The surface that this nanobody covers on its target, a bacterial Mth938-like domain-containing protein, is made mostly of loops, together with the very end of the chain. It mixes exposed aromatic rings with arginines and small polar groups.

Target sequence: MDEVRVGNYRFGEVEVDGRPFRRDLKIVRGRVREGWWRDRGHAVGEADLVDVIEARPAVLVLGTGASGLMRPDPGLEEALAAREIRLEALPSARAVERFNELCREMGAERVALAIHLTC

Starting nanobody: QVQLVESGGGLVQPGGRLRLSCAASGFTFSKAELQWYRQSPGTERELVAAIADDPDGQDYGDSVKGRFTISRDNAKTTVYLEMNSLKPEDTATYYCSADWPRDQYWGRGTQVTVSS

This is the structural model for those sequences.
């Protein structure tokens, strides 16, 4: 059983399974999707998360940047909850730790990550 | 067409200071995240600083925190990097970059050399 592991987050960089990434990314069902863009750079709406929603994880961990500047749109948490997806929004260093913890608890297929690496 | 033009680089002694400027055009500057990167020969490009507008904030790489300051002037569509207490390790080509809307744009770079 191969579990995805995310670590060594620092400003503008994160490692997934020992490989460095320098662009915002998502992990959906254990697979990295590099190049996550949002319609508004420091806001997150449903349109930015279509692939996450379609994968139906139990939890989405949202990394909000080094200092937590990125914000979920009003109503996003409720929209995800209506689809039985719990949103956990955290500064990106904490989001990495939380993602790994949740993957150990419930399996990588039940947890998604969307992470903003800079500010 | 997006343009980012860096200026202000040069030769400076250790402990010195420089101010880099990046004049921007061709995108909605006030809504973009702006960054400074640097690269020395034989190394990977390193993110030095980034500044966001909505919400307002900035962050820095560990090696420059406390010494460098990023700022922006939306009226002049210019992003700045104030570099203080320069060290030989800061020698690099410095690049301005912008994320907008679903792409990243780069300047051509300006050389900073810190040497005795």
């Amino acid at each position: 059983m191969d579990e995805v592991r995310v670590g060594n987050y620092r400003f503008g960089e994160v490692e997934v399974d020992g490989r460095p990434f320098r662009r915002d990314l998502k992990i959906v069902r254990g697979r990295v999707r590099e190049g996550w863009w949002r319609d508004r750079g420091h806001a997150v709406g449903e349109a930015d998360l279509v692939d996450v929603i379609e994968a139906r994880p139990a939890v989405l961990v949202l990394g909000t940047g080094a200092s937590g500047l990125m914000r979920p749109d009003p109503g996003l948490e409720e929209a995800l909850a209506a689809r039985e997806i719990r949103l956990e929004a955290l500064p990106s260093a904490r989001a990495v730790e939380r993602f790994n913890e949740l993957c150990r608890e419930m399996g990588a297929e039940r947890v998604a990550l969307a992470i903003h690496l800079t500010c | 067409q997006v343009q980012l033009v860096e200026s202000g680089g040069g030769l400076v002694q250790p402990g010195g200071r420089l101010r880099l400027s990046c004049a921007a055009s061709g995108f909605t500057f006030s809504k973009a995240e702006l960054q400074w990167y640097r690269q020395s020969p034989g190394t990977e490009r390193e993110l030095v600083a980034a500044i966001a507008d909505d919400p307002d904030g900035q962050d820095y790489g560990d090696s420059v925190k406390g010494r460098f300051t990023i700022s922006r002037d939306n009226a002049k569509t210019t992003v700045y990097l104030e570099m203080n207490s320069l060290k030989p390790e800061d020698t690099a080509t410095y690049y301005c970059s912008a994320d907008w809307p679903r792409d990243q744009y780069w300047g051509r770079g300006t050389q900073v050399t810190v040497s005795s």

Residues are numbered sequentially along each chain, not by an antibody scheme. All structures and binding outcomes described here are computed predictions, not laboratory measurements. Each step modifies the baseline, meaning the best design so far, and is compared with it.

The first substitution, p.Ala52Asn, falls in the binder's CDR2, where alanine rests against target His42. The variant outperforms the starting design in silico and becomes the baseline. Asn52 keeps the His42 contact and also reaches target Cys119, hydrogen bonding to its backbone. Binder Asp53 gains a hydrogen bond to His42, while binder Glu33 lets go of both target residues. The benefit probably comes from an amide long enough to reach a backbone group that a methyl cannot engage.

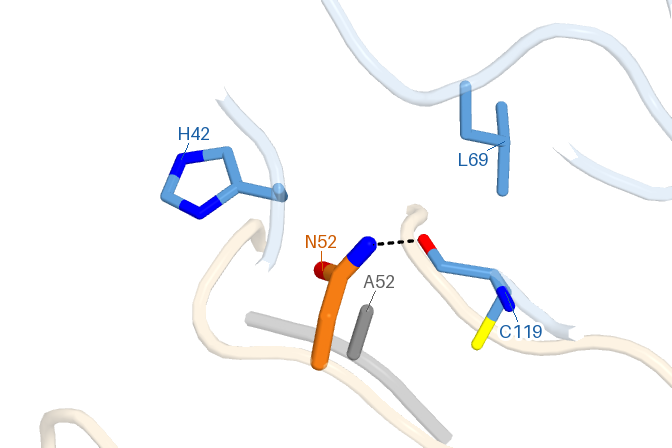
The site of p.Ala52Asn, with the old side chain in gray, the new one in orange, and target His42, Leu69 and Cys119 in blue. The close-ups each come from a single predicted structure, whose polar contacts are dashed; some don't hold up in repeat predictions, and the text doesn't count them.

Also in CDR2, p.Ala50Val replaces a methyl group lying against target Phe11. By the model, this design is less likely to bind. Valine touches Thr118 and Cys119 as well as Phe11, but the surrounding contacts rearrange, and among the losses is the hydrogen bond from binder Asp59 to the backbone of target Ser67. The extra bulk may unsettle a close fit.

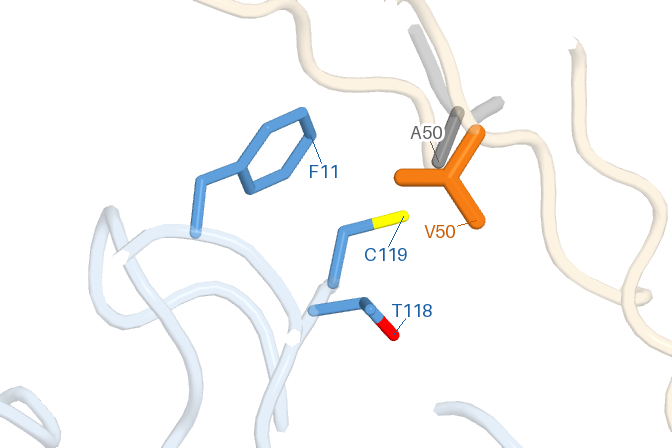
Substitution p.Ala50Val beside target Phe11, Thr118 and Cys119.

In CDR3, p.Asp103Met alters a residue that only grazes target Trp37. The computed result is about level with the baseline, which is kept. Methionine is just as marginal a partner for the ring, suggesting that charge matters little here.

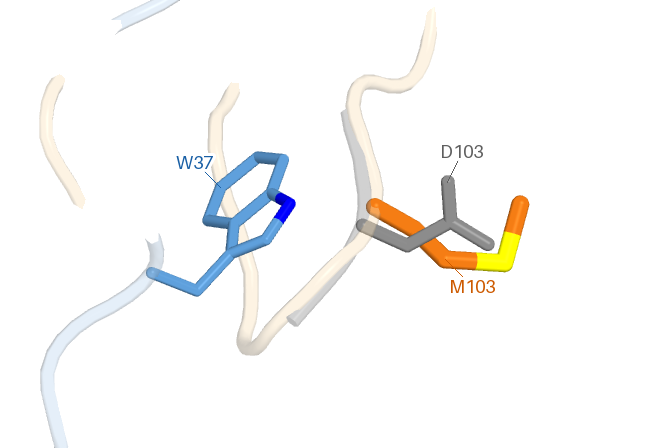
Substitution p.Asp103Met with target Trp37.

The same exchange earlier in CDR3, p.Asp99Met, removes an aspartate that lies against Trp37. This variant underperforms in silico. Methionine makes only glancing contact with target Arg23 and Trp37, and binder Ala50 loses Phe11. A carboxylate plausibly suits the neighborhood of a positively charged arginine better than a nonpolar chain does.

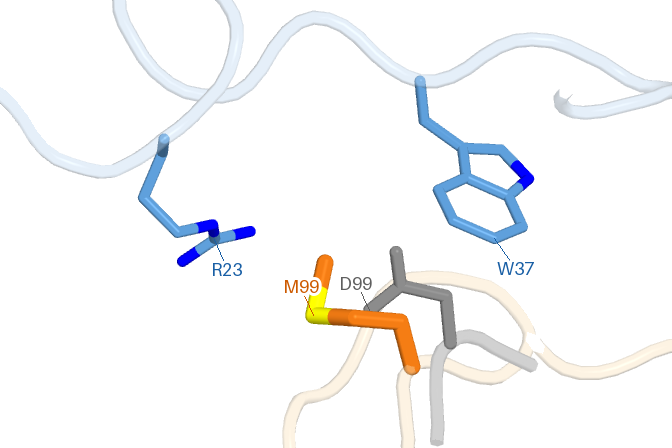
Substitution p.Asp99Met near target Arg23 and Trp37.

With p.Gly57Trp, the largest side chain replaces a CDR2 glycine that brushes target Leu69 and Cys119. The model rates the design far less likely to bind and cannot place it reliably. There may be no room for an indole, or the loop may need the backbone freedom of glycine.

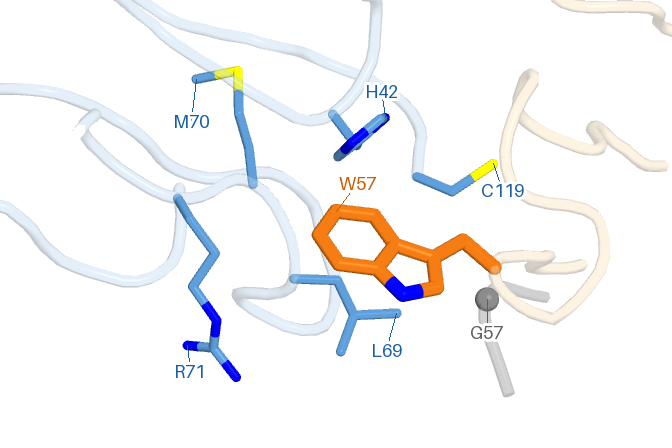
Substitution p.Gly57Trp among target His42, Leu69, Met70, Arg71 and Cys119.

The next step, p.Ala50Leu, returns to the alanine facing Phe11. It underperforms by a wide margin in silico, and no dependable binding arrangement emerges. The decline from alanine through valine to leucine suggests a tight space in which added volume outweighs any hydrophobic benefit.

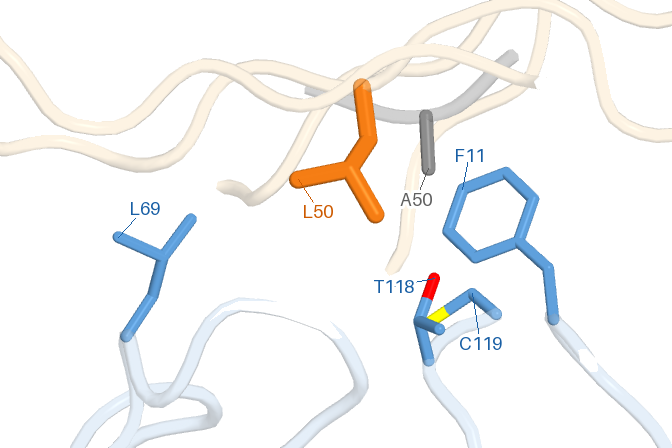
Substitution p.Ala50Leu with target Phe11, Leu69, Thr118 and Cys119.

Two substitutions then arrive together: p.Pro55Ala, at a CDR2 proline with no consistent target partner, and p.Gln104Glu, at a CDR3 glutamine that skims Trp37. The pair leaves the nanobody far less likely to bind, by the model. Ala55 stays out of steady contact and Glu104 forms a salt bridge with Arg23. Binder Asp54 gains a hydrogen bond to His42, but Asn52 loses its bond to the Cys119 backbone. Removing proline may loosen CDR2, although the two effects cannot be separated.

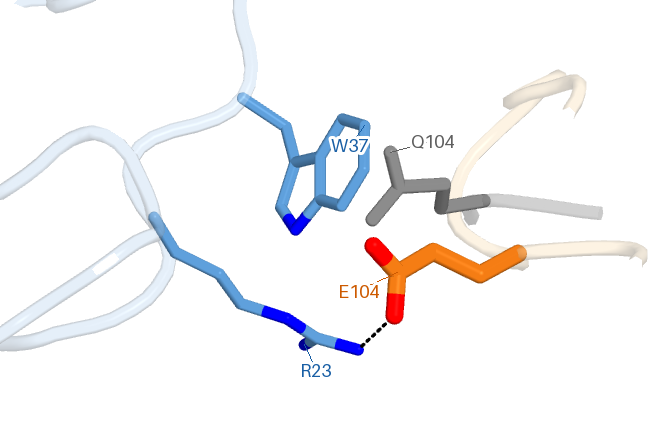
Substitution p.Gln104Glu with target Arg23 and Trp37.

The binder's Asp59, in CDR2, sits against Phe11 and hydrogen bonds to both the side chain and backbone of Ser67. Changing it through p.Asp59Ile yields a design that greatly underperforms in silico. The predicted complex is too uncertain to read, but a branched hydrocarbon cannot accept hydrogen bonds, and it may also fit poorly.

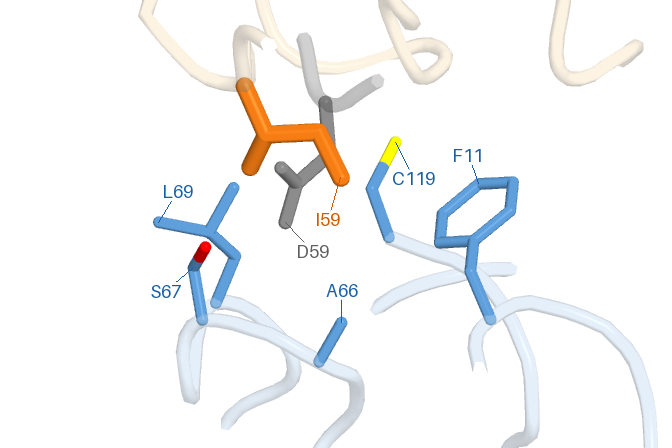
Substitution p.Asp59Ile near target Phe11, Ala66, Ser67 and Cys119.

Next, p.Ala50Pro is combined with p.Gly57Tyr, changing the alanine against Phe11 and the glycine at the fringe of Leu69 and Cys119. Binding becomes much less likely, by the model. Pro50 touches Phe11, Thr118 and Cys119, and Tyr57 meets His42, while Asn52 no longer nestles against Cys119 and Asp59 loses its bond to the Ser67 backbone. Either substitution could be responsible, since both enlarge positions where bulk has already been costly.

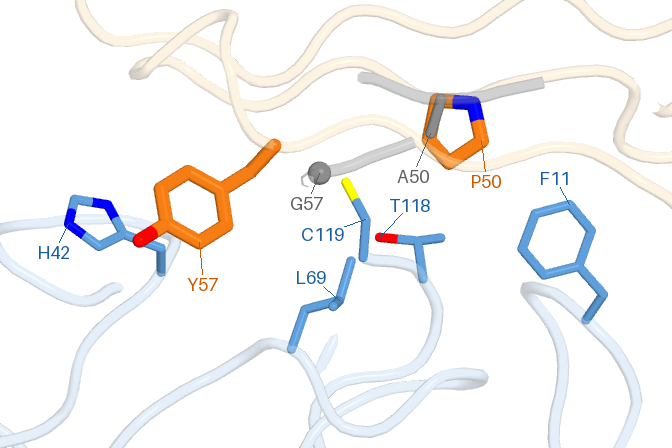
Substitutions p.Ala50Pro and p.Gly57Tyr with target Phe11, His42, Leu69, Thr118 and Cys119.

In p.Asp54Tyr, an aromatic ring replaces a CDR2 aspartate that has no lasting contact with the target. In silico the variant roughly matches the baseline, and it is not carried forward. Tyrosine does settle against His42, so an added contact need not bring a predicted gain.

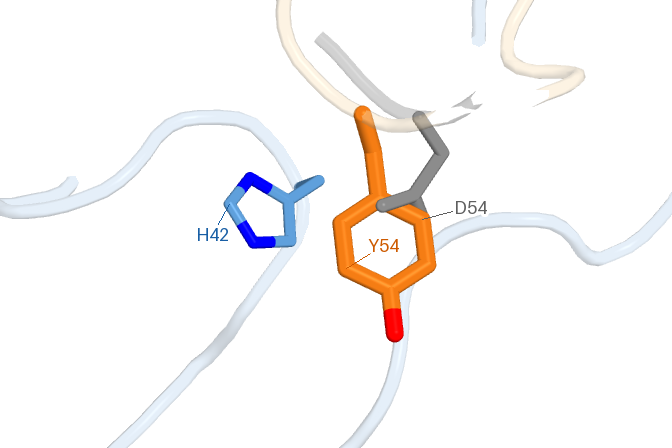
Substitution p.Asp54Tyr beside target His42.

The substitution p.Asp59Glu lengthens the acid that touches Phe11 and bonds to Ser67. The model finds binding about as likely as before, and aspartate stays. Glutamate keeps Phe11 and the bond to the Ser67 side chain, adds target Ala66, and gives up the backbone bond. Retaining a carboxylate within reach of the serine appears to be enough.

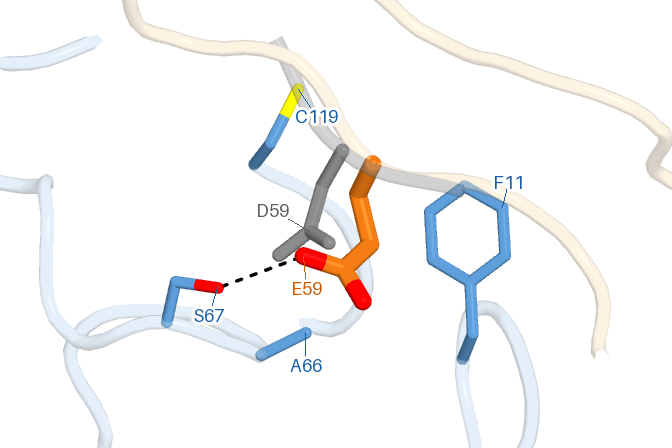
Substitution p.Asp59Glu with target Phe11, Ala66, Ser67 and Cys119.

One position earlier, p.Gln58Tyr changes a glutamine in faint contact with Leu69 and Cys119. The resulting design underperforms in silico. Tyrosine touches the same residues just as faintly, so the contacts do not explain the decline.

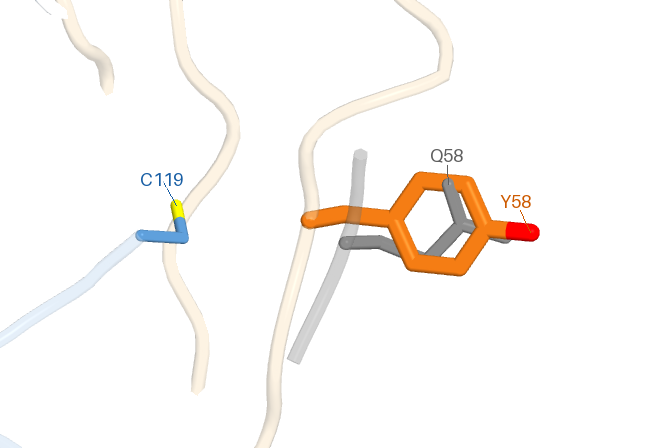
Substitution p.Gln58Tyr near target Cys119.

With p.Asn52Leu, a nonpolar side chain of similar size replaces the amide that lies against His42 and bonds to the Cys119 backbone. By the model, the variant is less likely to bind. Leucine touches both residues and adds Leu69, but it cannot make the hydrogen bond. This supports the view that asparagine contributes through polarity as well as size.

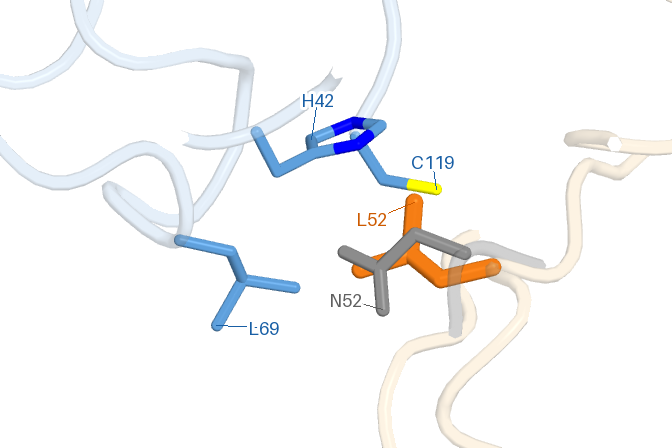
Substitution p.Asn52Leu among target His42, Leu69 and Cys119.

The following step pairs p.Asn52Gly with p.Asp99Phe, removing both that amide and the aspartate against Trp37. It underperforms heavily in silico, with no trustworthy placement on the target. Each substitution discards a polar group whose replacement has already proved unfavorable, but their shares of the loss are unknown.

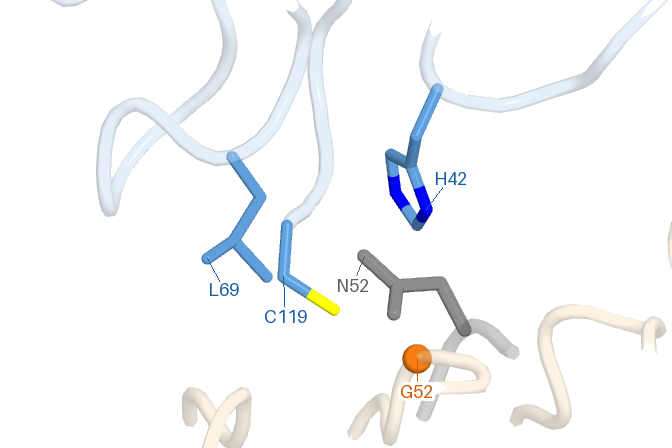
Substitution p.Asn52Gly with target His42, Leu69 and Cys119.

In p.Asp103Ser, the aspartate at the edge of Trp37 becomes a small neutral residue. The predicted outcome is essentially unchanged, as is the baseline. Serine also hardly meets the ring, and the similar results for three dissimilar side chains point to a tolerant position.

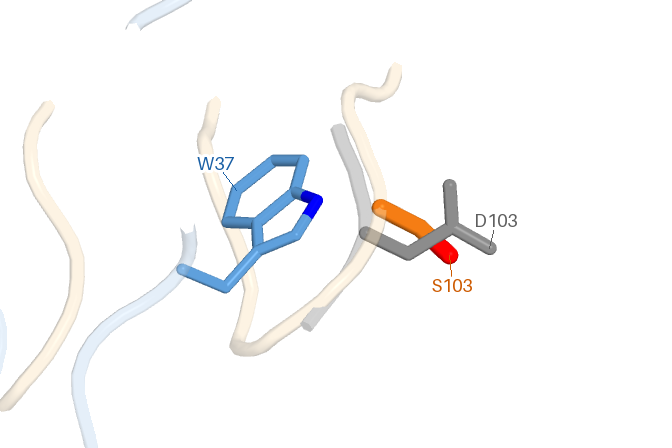
Substitution p.Asp103Ser with target Trp37.

Adjacent CDR3 residues change in p.Trp100Tyr and p.Pro101Val. The tryptophan has no steady partner, and the proline only brushes target Trp37. This design is more likely to bind, by the model, and both substitutions enter the baseline. Tyr100 and Val101 each lie against Trp37, and the Val101 backbone hydrogen bonds to Arg23. Elsewhere, binder Lys31 forms a salt bridge with target Asp39, and Asp53 bonds to the backbone of target Gly41 and His42. Losses include the Asp99 contact with Trp37 and a salt bridge between binder Glu44 and target Arg22. Replacing proline may let the loop settle around the indole, though neither substitution can be credited alone.

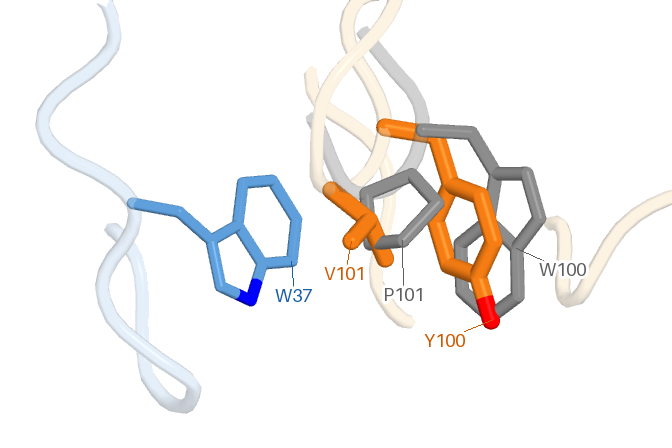
Substitutions p.Trp100Tyr and p.Pro101Val at target Trp37, with the old binder laid onto the new pose.

Back in CDR2, p.Ile51Lys alters an isoleucine that grazes Cys119, while p.Asp59Phe replaces the aspartate engaging Phe11 and Ser67. Together they underperform the baseline severely in silico. The nanobody shifts on the target, leaving Lys51 without a regular partner and Phe59 against Phe11 and Ala66. The Ser67 bonds disappear, as do the newly gained links from Lys31 and Asp53. Loss of the carboxylate is a plausible cause, but the lysine may also disturb the loop.

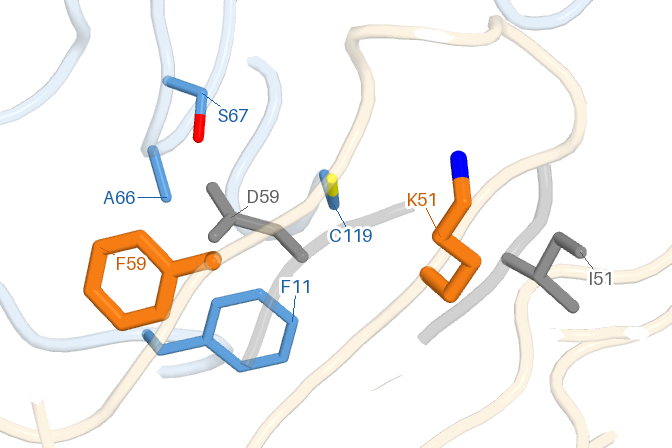
Substitutions p.Ile51Lys and p.Asp59Phe with target Phe11, Ala66, Ser67 and Cys119.

The substitution p.Arg102Ser shortens a CDR3 residue that now hydrogen bonds to Arg23 through its own backbone. The variant outperforms the baseline in silico and takes its place. Serine preserves that bond, while the binder's framework Tyr37 gains contact with target Arg22 and Asp53 comes to rest against His42. Removing a long, positive side chain near two target arginines probably eases repulsion or crowding.

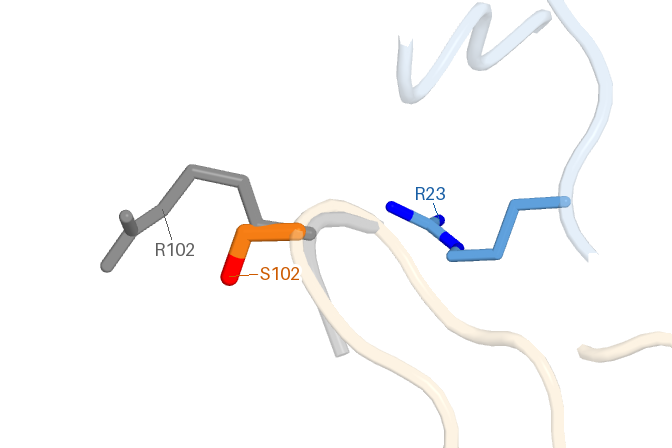
Substitution p.Arg102Ser beside target Arg23.

With p.Asp59Gly, the side chain that meets Phe11 and bonds to Ser67 is removed altogether. The model judges the design less likely to bind. Glycine only skims Phe11 and Cys119 and makes no bond to Ser67. Because this change adds no bulk, it suggests that the acid itself is useful, while the larger penalty for isoleucine may include a poor fit.

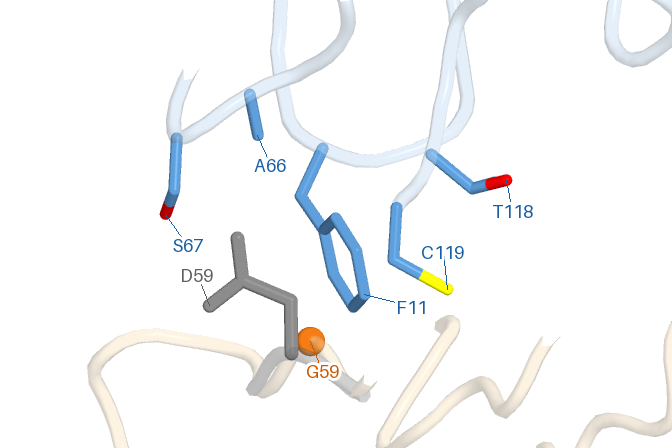
Substitution p.Asp59Gly with target Phe11, Ala66, Ser67, Thr118 and Cys119.

The best design overall carries p.Ala52Asn, p.Trp100Tyr, p.Pro101Val and p.Arg102Ser. It far outperforms the starting nanobody in silico, and its interface is predicted with confidence.

Final nanobody: QVQLVESGGGLVQPGGRLRLSCAASGFTFSKAELQWYRQSPGTERELVAAINDDPDGQDYGDSVKGRFTISRDNAKTTVYLEMNSLKPEDTATYYCSADYVSDQYWGRGTQVTVSS

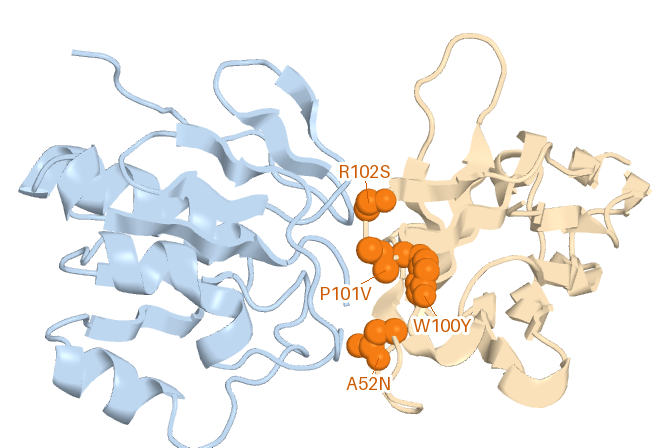
The whole final complex, with the target in pale blue, the binder in pale orange, and side chains that differ from the start as orange spheres.

Against this target, the predictions favor a compact CDR2 with well-placed polar groups. Binder position 52 prefers asparagine, which reaches the Cys119 backbone, and position 59 prefers aspartate or glutamate beside Ser67. Asp53, never varied, bonds to the target's Gly41 and His42. In CDR3, the favored combination sets Tyr100 and Val101 against target Trp37 and places a small, neutral serine at 102. Target Arg23 is then held by the backbone of residues 101 and 102 and by a salt bridge from Asp99. Binder positions 54 and 103 tolerate the changes tried without a predicted gain.

The predictions argue against enlarging Ala50 or Gly57, putting tyrosine at 58, or trading the polar groups at 52, 59 and 99 for hydrophobic ones. They favor a binder that leaves room around target Phe11 and Cys119, covers Trp37, and supplies hydrogen bond partners to the surrounding loops.